Substitutions in a minibinder designed against isopentenyl-diphosphate delta-isomerase

The starting design was a 73-residue minibinder that laid its β-sheet against a mostly helical patch near the C-terminus of isopentenyl-diphosphate delta-isomerase from candidate phyla bacteria. Nothing was tested in the laboratory: all structures and binding outcomes were computed.

Target sequence: MSEQIVIVNEQDEIVGLEAKARCHLGDGILHRAITIFIFNDQGEILLTRRSAPKMLWPNFWDTSCSTHVHQTETYEQAGERRLKEELGFSCKLEFISKFQYQVKYKDIGSENEICTLLMGHYDGNINPNPSEVSDCKWVSVQQLAGEINNVDITPWLKIAFEEYLAHITEPNKAGM

Starting binder sequence: MSRLLRFVRRIMRRYGLSAPSINFRRYRSASNDRYRAYLLPDPDTGSFTVVIVDRETNDIYAETVSADDEEEQ

Backbone model:
């Protein structure tokens, strides 16, 4: 049986389950996902490079971790599960924002997602799963801002990065 | 540093962002119909990074201005 993921309408209301593979065919079926920025003690963001066997955006630089949400998971549970699977660690995750996108990869498939951005902290050893992740690096926020147009990156990494920038620059945070 | 803030304002004006819309005590962002700007201070170096997002293309540009350097290209 193929992996089942949660599909939603434009209001982020659950409308059912669907096979993951089918959700990514054509223009894509709208589904729930998460993406994660992990920060170390120096405040750098962990980036990962998608491995060559990945069907969509192979060899592109991505956030620390992205995954789909299963029927019985919270967003944080999905994030903790996938961090362990792809990078060999888990950490506590904090909600940052939610955003939507539909993007196509050549004539191969699409991502069509309501995506939740989570943030976490980890400063230990990383053990990447080579079937998913071919490379990792730590970059400062300023370095990422200066380099983001000069490398092959996933579309959602650009979106998630701006969501993060908006979060840390919101007016209410200055007034705490 | 007033010189550093003048340089930040010059960058912002290049993208059509009004200097009065930036209040460093309350806001570290500004926007218009095409661009959004984020101001990222680095207290360790005393510099600022101005991040500009083109809202039509999603391209992101950054310029860093340090206390030791009046111009950065």
């Amino acid at each position: 049986m193929s992996e089942q993921i949660v599909i939603v309408n434009e209001q982020d209301e659950i409308v059912g389950l669907e096979a993951k593979a089918r959700c990514h065919l054509g223009d894509g079926i709208l589904h729930r996902a998460i993406t994660i920025f992990i920060f170390n003690d120096q405040g750098e963001i962990l980036l990962t490079r998608r491995s060559a066997p990945k069907m969509l955006w192979p060899n592109f630089w991505d956030t620390s971790c992205s995954t789909h949400v299963h029927q019985t998971e919270t967003y944080e549970q999905a994030g903790e599960r996938r961090l362990k699977e792809e990078l060999g660690f888990s950490c506590k995750l904090e909600f940052i924002s939610k955003f939507q996108y539909q993007v196509k990869y050549k004539d191969i498939g699409s991502e069509n997602e309501i995506c939740t951005l989570l943030m976490g902290h980890y400063d230990g050893n990383i053990n990447p799963n080579p079937s998913e992740v071919s490379d990792c690096k730590w970059v400062s926020v300023q370095q990422l801002a200066g380099e983001i147009n000069n490398v092959d990156i996933t579309p959602w990494l650009k979106i998630a990065f701006e969501e993060y920038l908006a979060h840390i620059t919101e007016p209410n945070k200055a007034g705490m | 540093m007033s010189r550093l803030l003048r340089f930040v304002r010059r960058i912002m004006r290049r993208y059509g962002l009004s200097a009065p819309s930036i209040n460093f005590r309350r806001y570290r962002s500004a926007s218009n119909d095409r661009y959004r700007a984020y101001l990222l201070p680095d207290p360790d170096t005393g510099s600022f990074t101005v991040v500009i997002v083109d809202r039509e293309t999603n391209d992101i540009y950054a310029e860093t201005v340090s206390a030791d350097d009046e111009e950065e290209q």

In the binder's second strand, Y38 lay against target residues E162, L165, A166 and T169 and hydrogen-bonded to E162, while R36 formed a salt bridge with the same glutamate. Binder L40 and V51 also met L165, V53 met E162, and T49 met Q142. In the fourth strand, D59 paired with target K158, A62 rested on A145, and I60 touched I148 while its backbone hydrogen-bonded to N149.

All substitutions were in the binder, and all residues numbered above 73 belong to the target. Each mutant was built on and compared with the reference, the best design up to that point.

The first mutant was Y27M/R28Y/R36K. Loop residue Y27 had no lasting target contact, R28 only grazed T169, and R36 was paired with E162. Binding was predicted to hold at about the same level, and the reference was kept. M27 reached I168 and Y28 still grazed T169, but K36 made no salt bridge. The new hydrophobic contact may have offset that loss, or neither may have mattered much.

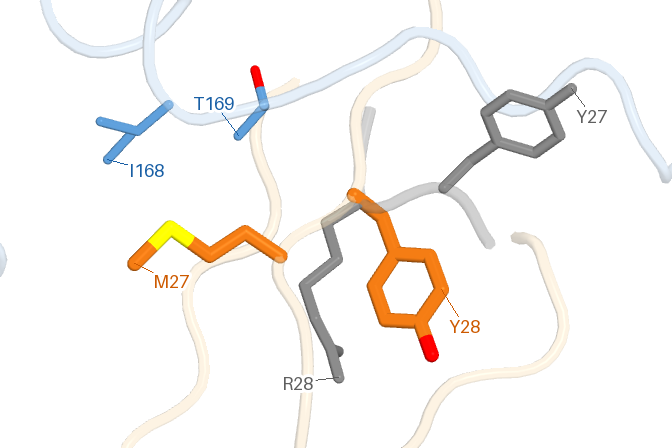
Y27M and R28Y near target I168 and T169, with the old binder laid onto the new pose; old side chains are gray, new ones orange and target residues blue. These views use one predicted model apiece and draw its polar contacts as dashes; the discussion ignores those that don't recur across predictions.

V53E/A62E replaced the small nonpolar side chains resting on target E162 and A145. Given these substitutions, the model expected greatly diminished binding, and the mutant was discarded. It could not be placed on the target with confidence, so its contacts were unknown. A glutamate at 53 would face another negative charge, and one at 62 would press a carboxylate against a nonpolar methyl group. Either could have been responsible.

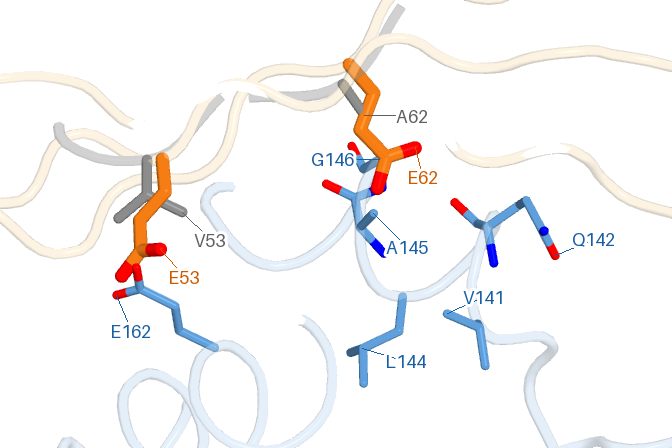
A62E and V53E laid onto the earlier design's pose, with target residues including A145 and E162.

Y27F/R28Y/Y38Q/I60L altered two peripheral residues along with Y38, which spanned the target helix from E162 to T169, and I60, which touched I148 and N149. Predicted affinity fell far below that of the reference, which stayed in place. Again no reliable pose emerged. Loss of the broad aromatic surface at 38 was a plausible cause, although the accompanying substitutions could not be excluded.

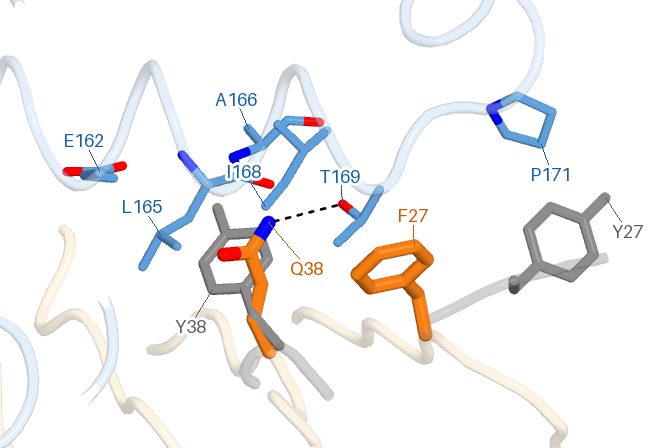
Y38Q and Y27F with target E162, L165, A166, I168, T169 and P171.

N58R changed a fourth-strand residue that only brushed target K158. Binding was predicted to improve, and the mutant became the reference. R58 had no persistent target contact in this structure, and the R36 salt bridge with E162 disappeared, so the contacts did not explain the gain. A general attraction to the nearby acidic residues E162 and E163 was one possibility.

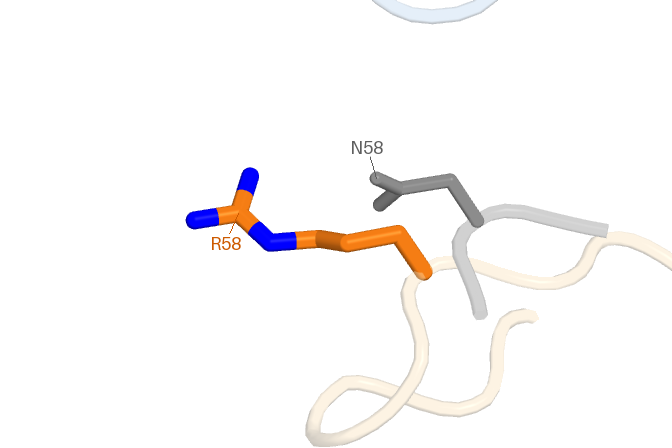
N58R, with no target residue close enough to be drawn.

Y38F/I60M removed the hydroxyl that bonded to target E162 and replaced the branched side chain on I148 with a longer, flexible one. The model expected improved binding, and both substitutions were carried forward. F38 kept E162, L165 and A166 but gave up T169, which binder S29 now touched and hydrogen-bonded. M60 reached K158 as well as I148, though its backbone bond to N149 was absent. The ring at 38 therefore seemed more important than its hydroxyl, and methionine may have fitted well along the nonpolar part of K158. The two contributions were not separated.

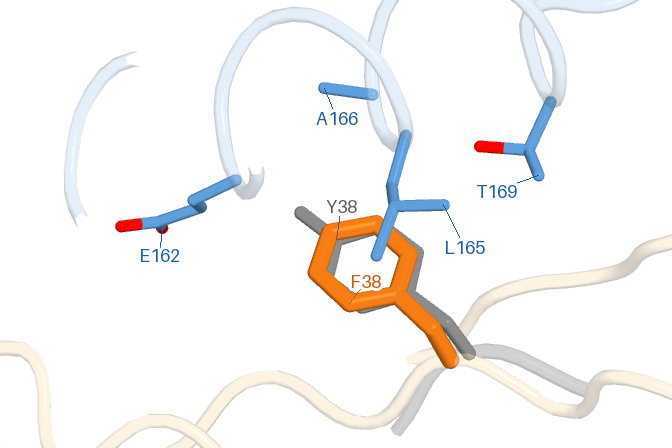
Y38F with target E162, L165, A166 and T169.

Y27P changed a loop tyrosine that by now lay against target V141 and I168. Computed affinity roughly matched that of the reference, and the substitution was not retained. P27 touched I168 but not V141. Elsewhere F38 regained T169, the S29 hydrogen bond was lost, and R58 lost a contact it had acquired with I159. A small nonpolar ring apparently served this edge of the site about as well as a large one.

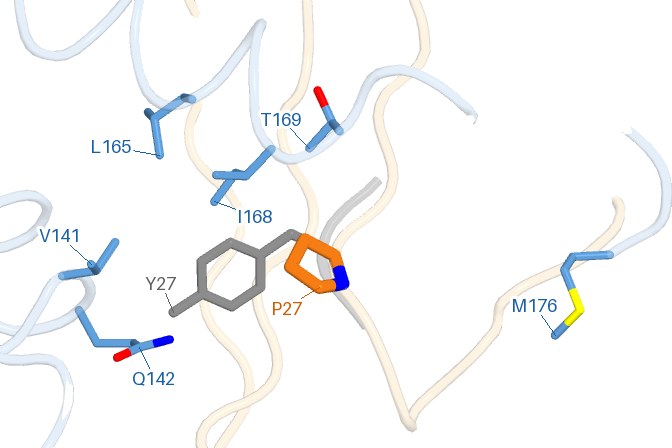
Y27P with target residues including V141, I168 and T169.

M60Q/A62T put polar groups in place of the methionine on target I148 and K158 and the alanine on A145. Binding was predicted to worsen, and the reference stood. Q60 still touched I148 and formed hydrogen bonds from its backbone to N149 and from its side chain to the backbone of K158. T62 stayed on A145 and bonded to its backbone. Polar groups must shed water to enter an interface, and these new bonds may not have repaid that cost.

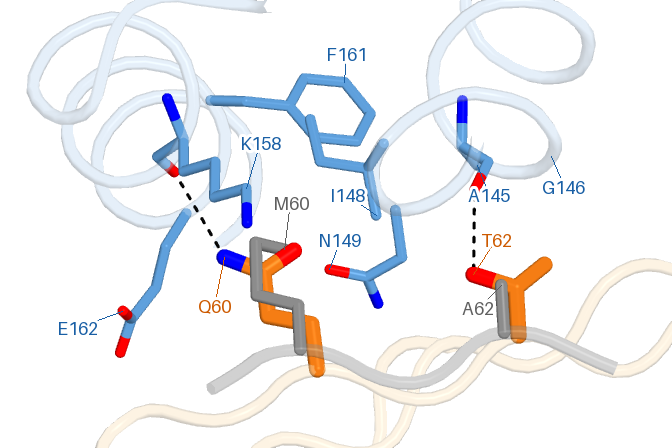
M60Q and A62T with target residues including A145, I148, N149 and K158.

In Y27P/R28K/R34D/A62V, the original Y27 touched target V141 and I168, R28 grazed T169, loop residue R34 had no lasting contact, and A62 sat on A145. The model expected improved binding, and this mutant became the reference. P27 lay on I168, K28 grazed T169, D34 stayed clear of the target, V62 covered A145, and binder V51 regained contact with L165. Y27P alone had been about neutral, which pointed to the other substitutions or to their combination. Valine was an attractive explanation, since it favors β-strands and resembles threonine without the hydroxyl, but it was not tested alone.

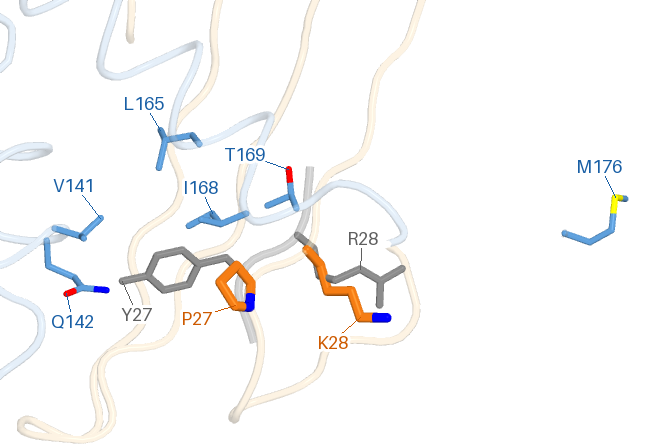
Y27P and R28K with target residues including V141, I168 and T169.

A19K/D44A changed two loop residues with no persistent target contact. Predicted affinity decreased, and the mutant was dropped. Neither new side chain engaged the target, although M60 lost a contact it had made with target F161 in the reference. The cause was unclear; an effect on the binder's own loops or charge was possible.

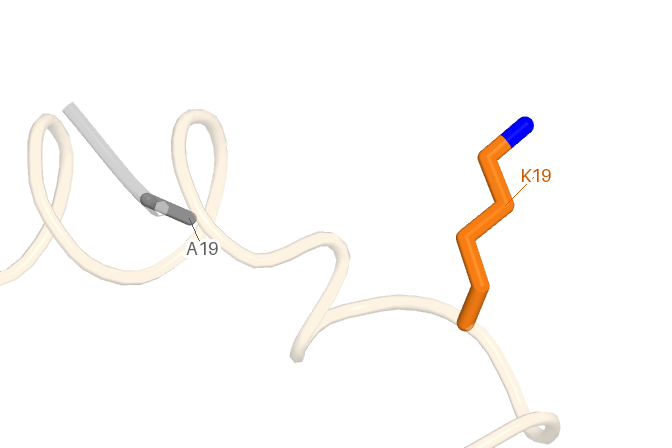
A19K, with the old binder laid onto the new pose and no target residue close enough to be drawn.

R9Q removed a charge from the binder's helix, at a position with no regular contact with the target. Predicted binding was essentially unchanged, and the reference was kept. Q9 made no lasting contact either, consistent with a position that contributed little to recognition.

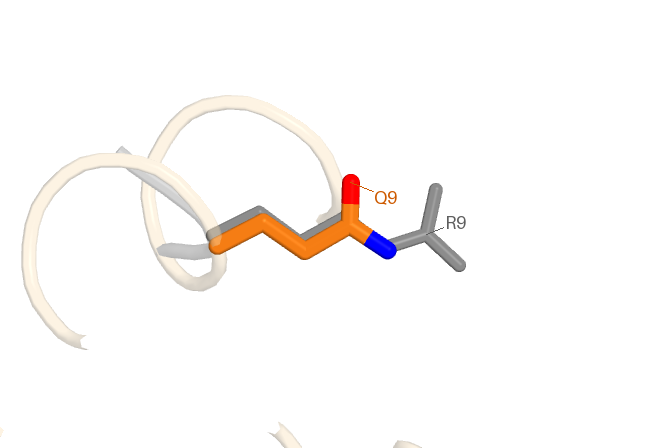
R9Q, with no target residue close enough to be drawn.

L5E/I11L/K28Q changed two helix residues away from the interface and the lysine that grazed target T169. The model expected improved binding, and all three were carried forward. E5 and L11 stayed off the target, and Q28 only brushed T169, leaving the gain unexplained by contacts. Glutamate and leucine both suit helices, so an effect on the fold was conceivable. M60 lost F161 here too, which argued against that loss as the explanation for the A19K/D44A result.

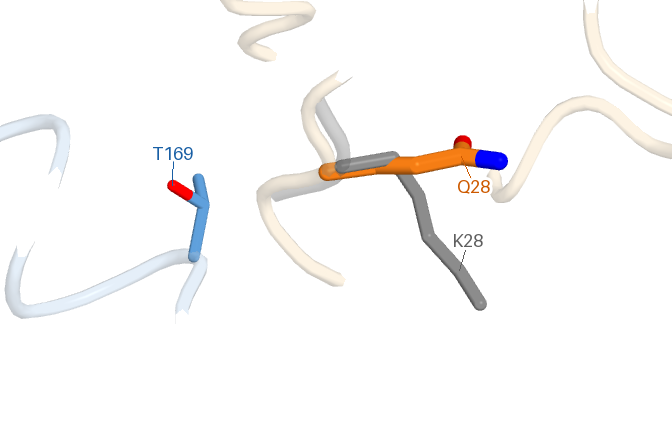
K28Q with target T169.

R36L/F38M/R58K was built on this new reference, in which R36 only grazed target A166, F38 covered E162, L165 and A166, and R58 formed salt bridges with E162 and E163. Computed affinity decreased sharply, and the mutant was set aside. L36 had no stable contact. M38 met L165, A166 and T169 but not E162, and P27 also reached T169. K58 merely brushed K158 and E162. Lysine kept the charge but lacked arginine's broad guanidinium group, which may have been needed to bridge the glutamates. Loss of the ring at 38 could also have contributed.

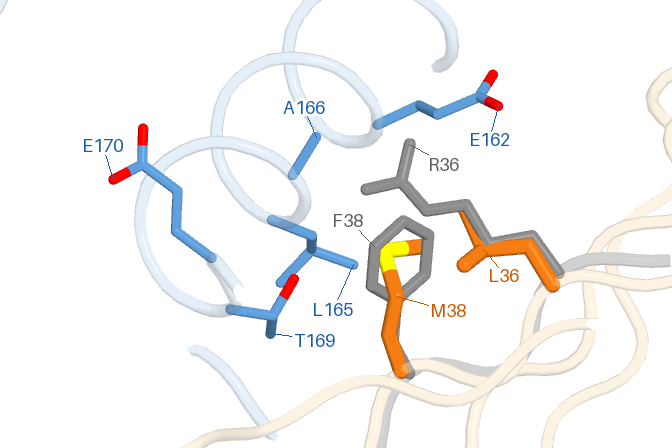
F38M and R36L with target E162, L165, A166, T169 and E170.

E5L/R58N/M60I restored three starting residues. E5 was off the interface, R58 paired with target E162 and E163, and M60 touched I148, K158 and E162 while its backbone bonded to N149. Binding was predicted to worsen greatly, and the reference was unchanged. L5 made no lasting contact, N58 only grazed K158, and I60 kept its predecessor's partners except E162. The weaker engagement of the acidic patch, from both 58 and 60, was the likeliest reason.

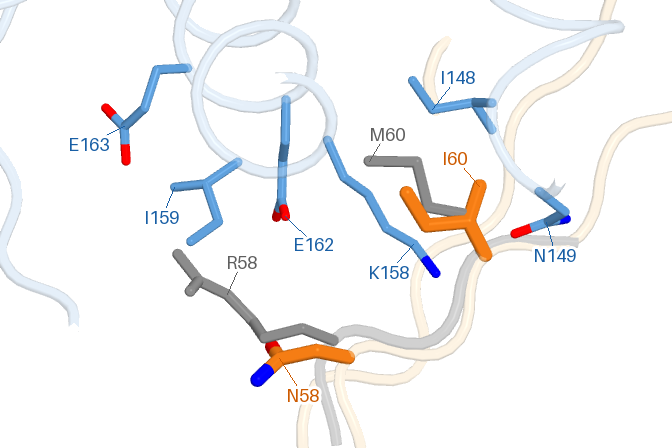
M60I and R58N with target I148, N149, K158, I159, E162 and E163.

L40V/D42H/R58Q changed the leucine on target L165, the aspartate on Q142 and the arginine bridging E162 and E163. The model expected greatly diminished binding, and none of the three was retained. The shorter V40 made only glancing contact with V141 and L165. H42 lay against V141 and Q142, and Q142 exchanged its hydrogen bond with the binder's P41 backbone for one with S47. Q58 formed no salt bridge. Every replacement of R58 had thus accompanied a large predicted loss, suggesting that it mattered, although other substitutions were always present.

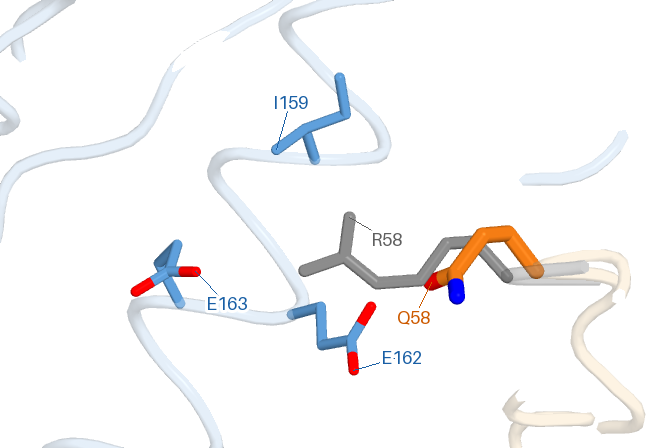
R58Q with target I159, E162 and E163.

P27R/S29T/F38Y/L40Y enlarged the residues resting on target I168, on T169, on the E162/L165/A166 surface and on L165, respectively. Predicted affinity fell far below that of the reference, which was kept. R27 touched I168 and T169 and bonded to the I168 backbone, T29 stayed on T169, and Y38 recovered its E162 hydrogen bond and T169 contact. R36 again paired with E162, V51 moved from L165 to A145, and D59 met N149. However, Y40 only skimmed V141, Q142 and L165, and both P41 and D42 lost Q142. Tyrosine at 40 may have been too bulky, disturbing the fit around L165 and Q142 by more than the added polar contacts could repay.

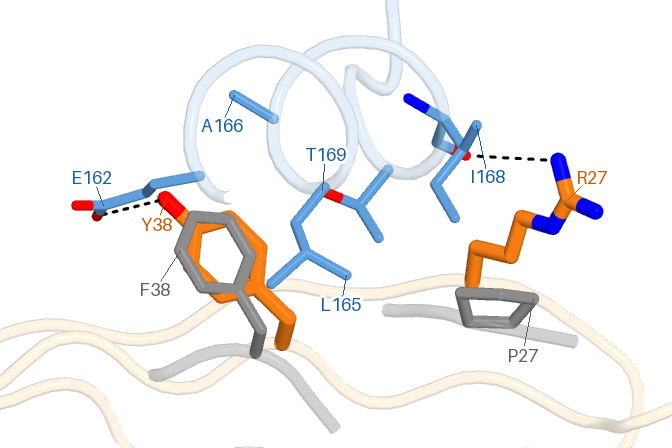
F38Y and P27R with target E162, L165, A166, I168 and T169.

The best design overall was the reference established by L5E/I11L/K28Q. Relative to the start it carried L5E/I11L/Y27P/R28Q/R34D/Y38F/N58R/I60M/A62V. It was predicted to bind far better than the starting design, and its interface was modelled with confidence.

Final binder sequence: MSRLERFVRRLMRRYGLSAPSINFRRPQSASNDDYRAFLLPDPDTGSFTVVIVDRETRDMYVETVSADDEEEQ

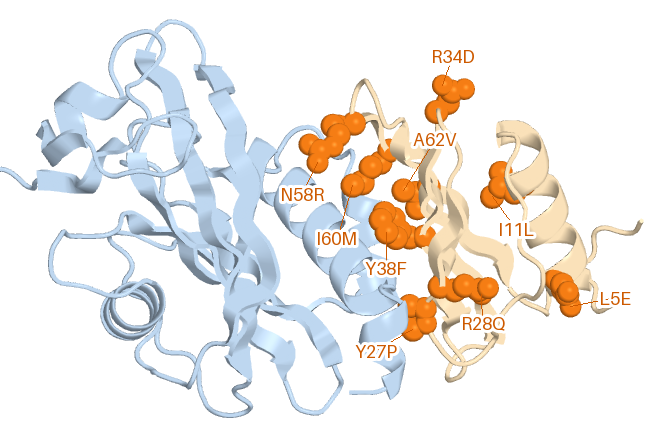
The final complex, with the target in pale blue, the binder in pale orange and side chains that differ from the start as orange spheres.

Taken together, the predictions favored a nonpolar sheet face against the target's helices, with a positive charge beside it. At the center they favored phenylalanine at binder position 38 over target E162, L165 and A166, with leucine at 40 and valine at 51 on L165, and valine at 53 against E162. Along the fourth strand they favored arginine at 58 for E162 and E163, methionine at 60 across I148, K158 and E162 with its backbone bonded to N149, and a small nonpolar residue such as valine at 62 on A145. At the rim, binder P27 and S29 covered I168 and T169, and P41 and D42 held Q142.

The predictions disfavored mutants with acidic residues at 53 and 62, polar side chains at 60 and 62, no ring at 38, a smaller or larger residue in place of L40, or a replacement for R58. These preferences came mostly from combined substitutions and were less certain for any single position. Additional hydrogen bonds did not by themselves improve predicted binding; the favored designs kept their nonpolar contacts together with the arginine beside the target's glutamates.